Mutations in a nanobody against a LigA-type dioxygenase domain

An aspartate in the middle of a helix is the most distinctive feature of this site: a negative charge flanked by greasy side chains. It belongs to the LigAB LigA subunit domain of an extradiol ring-cleavage dioxygenase from Pseudomonadota, a family of enzymes that open aromatic rings. The binder is a nanobody. All structures and binding effects described here are computed predictions; none has been measured.

Target: MAVGAKRYQELVYLCDSAMREHYIARARAAEDPTDASISELSAAEIALIDCQDYDLFQKRLMQWGLSENELSVLRLQAIESGGGSLEEVVRFHEIRD
Starting binder: QVQLVETGGGSVQAGDSLTLSCAASERLSSFDYLGWYRQVPGKEREPVAALRYSTGRTNYADSVEGRFTISRDNAKNTMYLRMSSLKPEDTAVYYCAAINRLPSGRYSAYWGQGTQVTVSS

Folding the sequences together gives this model.
Amino acid sequence: MAVGAKRYQELVYLCDSAMREHYIARARAAEDPTDASISELSAAEIALIDCQDYDLFQKRLMQWGLSENELSVLRLQAIESGGGSLEEVVRFHEIRD
Amino acid sequence: QVQLVETGGGSVQAGDSLTLSCAASERLSSFDYLGWYRQVPGKEREPVAALRYSTGRTNYADSVEGRFTISRDNAKNTMYLRMSSLKPEDTAVYYCAAINRLPSGRYSAYWGQGTQVTVSS
């Protein structure tokens, strides 16, 4: 389960990053459509496959017994962890993204 | 420095199958993502198929799911797009791509020169 928690947090980071970069790349290509901006948008579209890996792994963890509250804690930790330590947190069942 | 060379395009009839190949000048393991795009003249490129190298996970555009398959042969540094049950609307120039995620989170992409696929009704 500890190994699964680290993998889940990694996939949250990858999917969040892919979504952010796709949004930015789309905005750039709409504002200034060059070969470079269109190429970057195209690459960002391919990289959204990282959100599929996140979705599948989340479903597996729930099948293995993690609650949505536990997953939400891991997601928040992954988002906050630009240098911070892992934090054990009380249930976050009201927070769903 | 990375070169991608596409082969296998051509003219076929609706319902036929065709396999595109994309040979890379480097090991495919040096890339984070592999993919295929297509472009109809006068329209934007659209993604067709993606492969996450590290997991082998694949994803497809809705319009081709169930008909197209992306794959790789690591020994030959070659990726493939197997296209079956081809339709006239699949007519396009097909581009392969090899993509890395940079430390900044942005992407660096290499593209083939494109190969024409024409599907007649």

That aspartate is the target's D50. In the starting model, binder Y33 hydrogen-bonds to it and binder R52 forms a salt bridge with it, while Y33 also packs on target I46, A47 and I49. Nearby, binder R57 pairs with target D53, and binder I99 and Y107 cover a patch rich in alanine. Binder R106 pairs with target E40 but sits close to the like-charged R28. Numbering runs sequentially along each chain, not by an antibody scheme. Each trial mutates the best design so far, called the parent.

1. The first trial combines Y to M at position 33, in CDR1, with S to K at position 104, in CDR3. In the parent, Y33 packs on target I46, A47, I49 and D50 and hydrogen-bonds to D50, while S104 only grazes E21. Predicted affinity falls sharply, and the parent stays. The model no longer places either new side chain reliably. Methionine can be greasy but has no hydroxyl to offer D50, which may be part of the problem; the pairing leaves K104's share unknown.

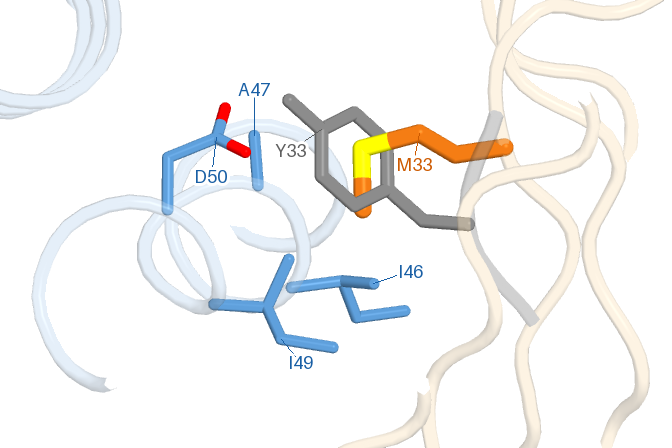
Y33M, with the old side chain in gray, the new one in orange and target residues I46, A47, I49 and D50 in blue. In every panel, a dashed line is a polar contact in that particular model; some don't hold up in repeat predictions, and the text doesn't count them.

2. Here R becomes Y at position 57, in CDR2, and R becomes N at position 106, in CDR3. R57 packs on target I49, Q52, D53 and L56 and forms a salt bridge with D53; R106 forms one with E40, near R28. The pair is predicted to be strongly deleterious, so the parent is kept. Y57 now packs only on D53, N106 merely brushes E21, and binder Y37 loses its hydrogen bond to the backbone of S42. The missing charge pair with E40 is one plausible cause, though the two mutations cannot be separated.

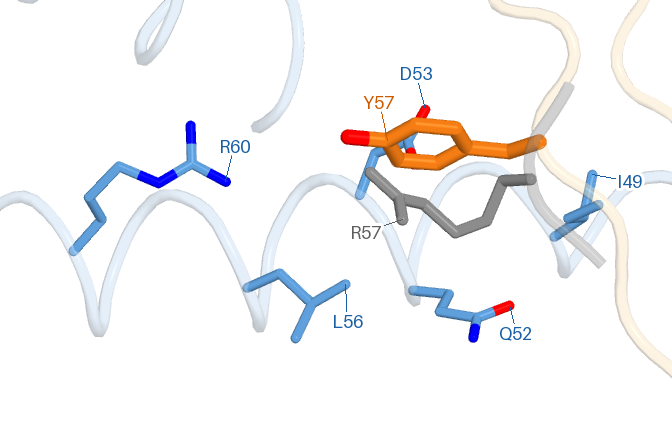
R57Y beside target residues I49, Q52, D53, L56 and R60.

3. This trial changes L to W at position 34, in CDR1, and I to Y at position 99, in CDR3. L34 makes only slight contact with target I46, whereas I99 packs on A43 and I46. The modelled interface deteriorates badly, and the parent remains in place. Neither new residue receives a dependable position. Both replacements are larger, so crowding is a reasonable guess, but which one matters more is unclear.

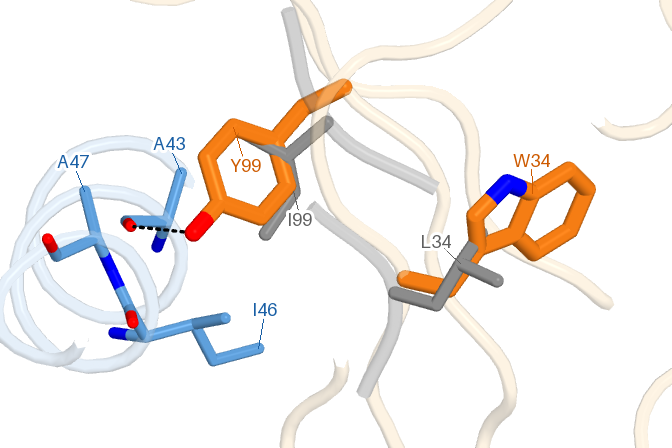
I99Y and L34W near target residues A43, I46 and A47.

4. Two small changes come together: T to S at position 55, in CDR2, and G to N at position 105, in CDR3. T55 hydrogen-bonds to target D53, and G105 lightly touches S17 and E21. Predicted affinity rises clearly, and this double mutant becomes the parent. S55 keeps the bond to D53, while N105 gains a hydrogen bond to Y13 and packs on E21. The added polar side chain may contribute, but nothing here divides the gain between the two positions.

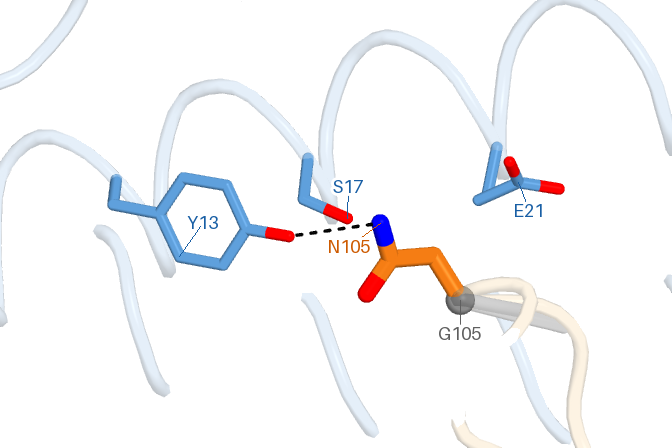
G105N with target residues Y13, S17 and E21.

5. Both mutations in this trial introduce leucine into CDR3: S to L at position 104 and R to L at position 106. S104 barely reaches target E21; R106 holds the salt bridge with E40 while lying near R28. Together they are expected to hurt binding greatly, and the parent is unchanged. Each leucine makes only marginal contact with E21. Leucine cannot pair with the acidic E40, a likely cost, although L104 may also contribute.

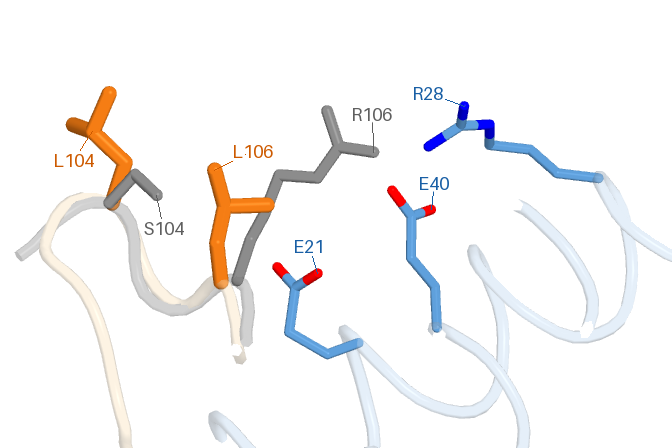
R106L and S104L around target residues E21, R28 and E40.

6. A single mutation is tested, Y to K at position 107 in CDR3. Y107 packs on target E21, A43, A44 and A47. Predicted affinity decreases by a large margin, leaving the parent as it was. K107 only skims E21 and E40, and N105 loses both its bond to Y13 and its packing on E21. R101 picks up packing on A47, and R106 is no longer close to R28. The lost aromatic packing over the alanines probably outweighs any attraction between lysine and the nearby acids.

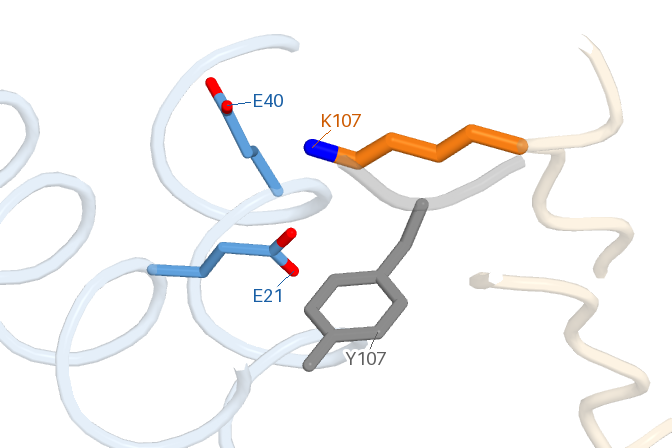
Y107K near target residues E21 and E40, with the old binder laid onto the new pose.

7. Two tyrosines are replaced, Y to K at position 33 and Y to N at position 107. Y33 packs around target D50 and hydrogen-bonds to it; Y107 lies over E21 and the alanines A43, A44 and A47. The modelled interface deteriorates severely, and the parent carries on. No trustworthy placement emerges for either replacement. Removing two aromatic surfaces at once is the simplest explanation, and a positive charge near D50 does not appear to compensate.

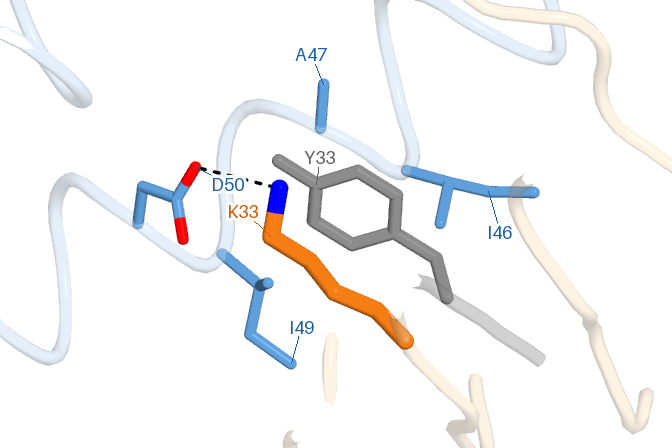
Y33K with target residues I46, A47, I49 and D50.

8. In CDR2, L becomes F at position 51 and S becomes Y at position 55. L51 has only a glancing contact with target I49, and S55 hydrogen-bonds to D53. The combination is predicted to be deleterious, and the parent holds. F51 touches I49 no more firmly than leucine did. Y55 turns to other residues, packing on R7, L11 and L14 and hydrogen-bonding to E10. A50 now packs on I49 and N59 on Q52, but R57 loses its packing on Q52 and L56. Tyrosine's size may keep it from filling serine's role beside D53.

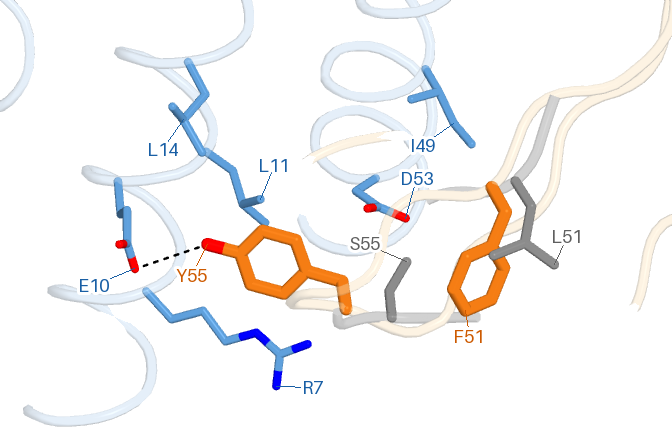
S55Y and L51F among target residues R7, E10, L11, L14, I49 and D53.

9. This trial makes one mutation, G to L at position 35 in CDR1. G35 has no side chain and just touches target I46. Predicted affinity falls steeply, so the parent is retained. The model gives L35 no reliable location against the target. The added bulk probably has no room here.

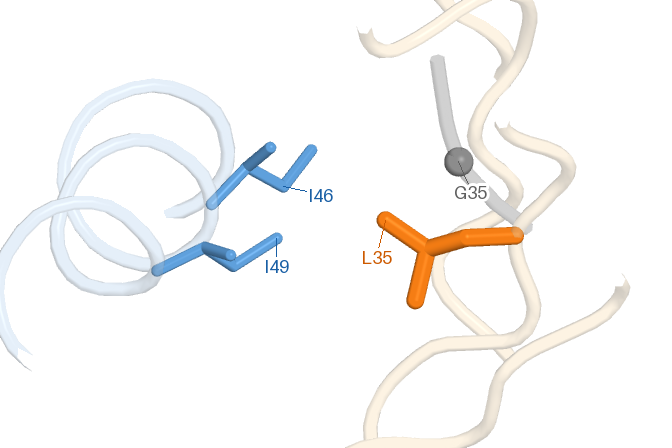
G35L beside target residues I46 and I49.

10. Position 57 is changed again, this time from R to S and on its own. R57 packs on target I49, Q52, D53 and L56 and forms the salt bridge with D53. The mutation is predicted to be beneficial, a plain gain, and it is carried forward. S57 trades the salt bridge for a hydrogen bond to D53, and the backbone of binder T58 gains one to Q52. A short polar residue may satisfy D53 with less bulk, though the lost contacts alone would not have suggested a gain.

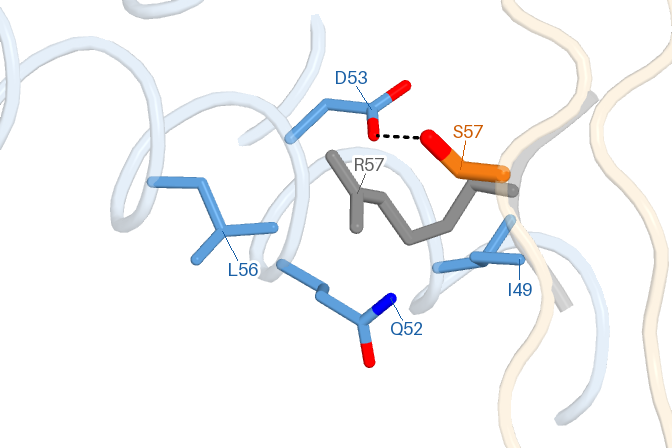
R57S with target residues I49, Q52, D53 and L56.

11. Here S returns to T at position 55, and Y becomes L at position 107. S55 hydrogen-bonds to target D53; Y107 packs on E21, A43, A44 and A47. The pair is expected to hurt, and the parent stays. T55 keeps its bond to D53, and L107 still covers the three alanines but not E21. N59 gains a hydrogen bond to and packing on Q52, and R101 packs on L14. Against that, Y37 loses its hydrogen bonds to E45 and the S42 backbone and its packing on I46. Leucine's lack of an aromatic ring may matter, but T55 could share the blame.

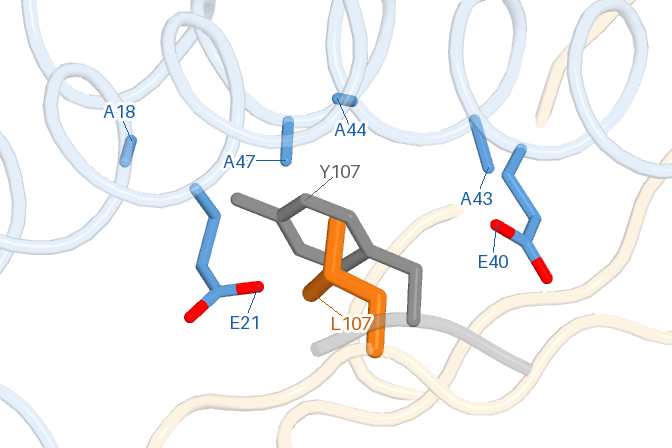
Y107L near target residues A18, E21, E40, A43, A44 and A47.

12. Y becomes I at position 33, and A becomes T at position 50, in CDR2. In the current parent, Y33 packs on target A47, I49 and D50 and hydrogen-bonds to D50, while A50 packs on I46. Predicted affinity drops heavily, and neither mutation is kept. The nanobody settles in a different pose, where I33 packs on I49 alone and T50 hydrogen-bonds to Q52. Isoleucine cannot hydrogen-bond to D50 through its side chain, a probable handicap, though T50 may also disturb the fit.

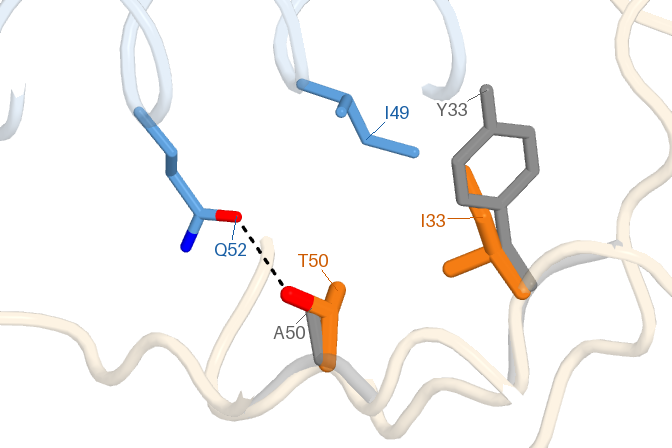
Y33I and A50T near target residues I49 and Q52, with the old binder laid onto the new pose.

13. The same two positions change differently: Y to D at 33 and A to F at 50. The old contacts are those just described, with Y33 around target D50 and A50 against I46. The modelled interface worsens greatly, and the parent survives. Neither new side chain can be placed with confidence. D33 would bring a negative charge towards D50, so repulsion is likely, but the bulk of F50 could be equally harmful.

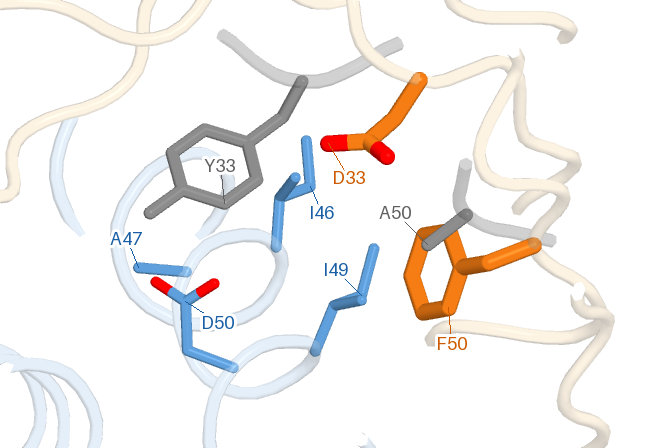
Y33D and A50F with target residues I46, A47, I49 and D50.

14. Two aromatic residues enter together, L to F at position 34 and S to Y at position 108, in CDR3. L34 only grazes target I46, and S108 has no steady contact with the target. The modelled interface improves plainly, and the double mutant becomes the parent. F34 still only grazes I46, and Y108 still lacks a steady target contact. Elsewhere, R101 gains packing on L14 and Y107 on A18, while Y37 loses its hydrogen bond to E45. Any benefit may be indirect, through support of the binder's loops; the contacts do not settle it.

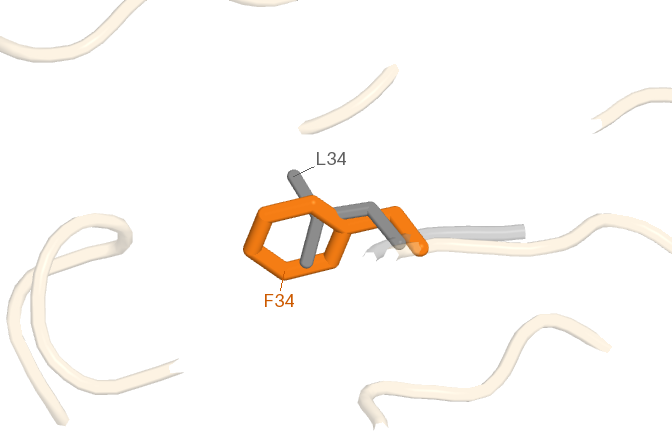
L34F, with no target residue close enough to be drawn.

15. N goes back to G at position 105. N105 hydrogen-bonds to target Y13. The mutation is predicted to be neutral, and the parent is left unchanged. G105 lightly touches S17 and E21, while R101 gains a hydrogen bond to S17. That new bond may offset the one lost to Y13.

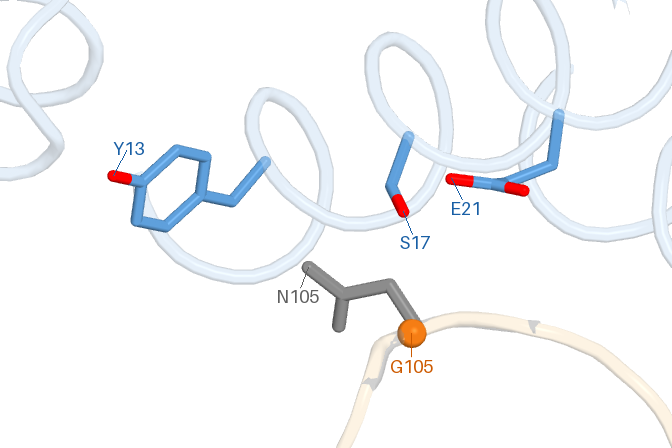
N105G beside target residues Y13, S17 and E21.

16. One CDR3 residue changes, R to N at position 101. R101 packs on target L14. Predicted affinity decreases plainly, and the arginine is kept. N101 has only faint contact with L14. Asparagine is shorter, so it probably cannot cover L14 as well.

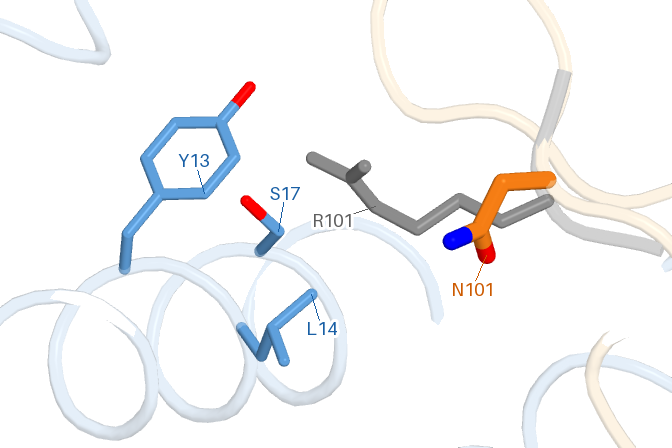
R101N with target residues Y13, L14 and S17.

17. The trial joins R to L at position 52, in CDR2, with A to R at position 109, in CDR3. R52 packs on target I49 and forms the salt bridge with D50, while A109 makes slight contact with S39 and A43. The pair is predicted to be severely deleterious and is not adopted. The model places neither replacement reliably. Leucine cannot answer D50's charge, a likely loss, but the larger, charged R109 may be just as disruptive.

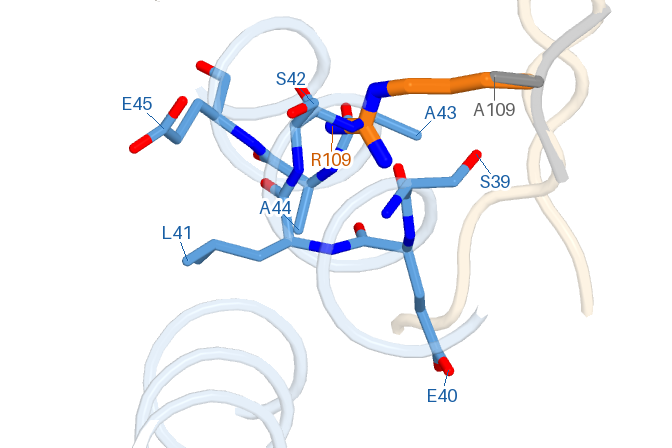
A109R near target residues S39, E40, L41, S42, A43, A44 and E45, laid onto the earlier design's pose.

The best design overall is therefore the parent from trial 14, carrying L34F, T55S, R57S, G105N and S108Y. Its predicted affinity is far above that of the starting binder.

Final binder: QVQLVETGGGSVQAGDSLTLSCAASERLSSFDYFGWYRQVPGKEREPVAALRYSSGSTNYADSVEGRFTISRDNAKNTMYLRMSSLKPEDTAVYYCAAINRLPSNRYYAYWGQGTQVTVSS

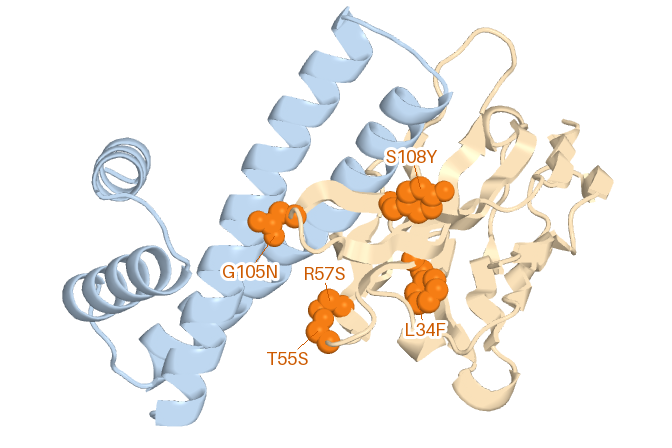
The whole final complex, with the target in pale blue, the binder in pale orange and the side chains that differ from the start as orange spheres.

What the predictions favor is a binder that answers the acids of this helical site while covering its small, greasy surface. At position 33, tyrosine combines packing with a hydrogen bond to D50; M, K, I and D all accompany large predicted losses, though always with a second mutation. Position 52 favors arginine for its salt bridge with D50, with the doubt that R52L was tried only beside A109R. At 106, arginine facing E40 looks valuable, since N and L both appear in much weaker pairs.

Position 107 needs a broad aromatic side chain over A43, A44 and A47: lysine alone is strongly unfavorable, and leucine and asparagine appear only in losing pairs. Arginine at 101 is supported by a single-mutation trial. Near D53, small polar residues suit positions 55 and 57. Serine at 57 is favored on its own, while serine's edge over threonine at 55 is less certain. At 105, glycine and asparagine look equivalent in the later parent.

The main things to avoid are bulk at glycine 35, loss of the aromatic ring at 107 and loss of the charge partners for D50 and E40. Larger residues at 50, 99 and 109 also look risky, but each was tested only in a pair. F34 and Y108 are favored together, for reasons the contacts leave open.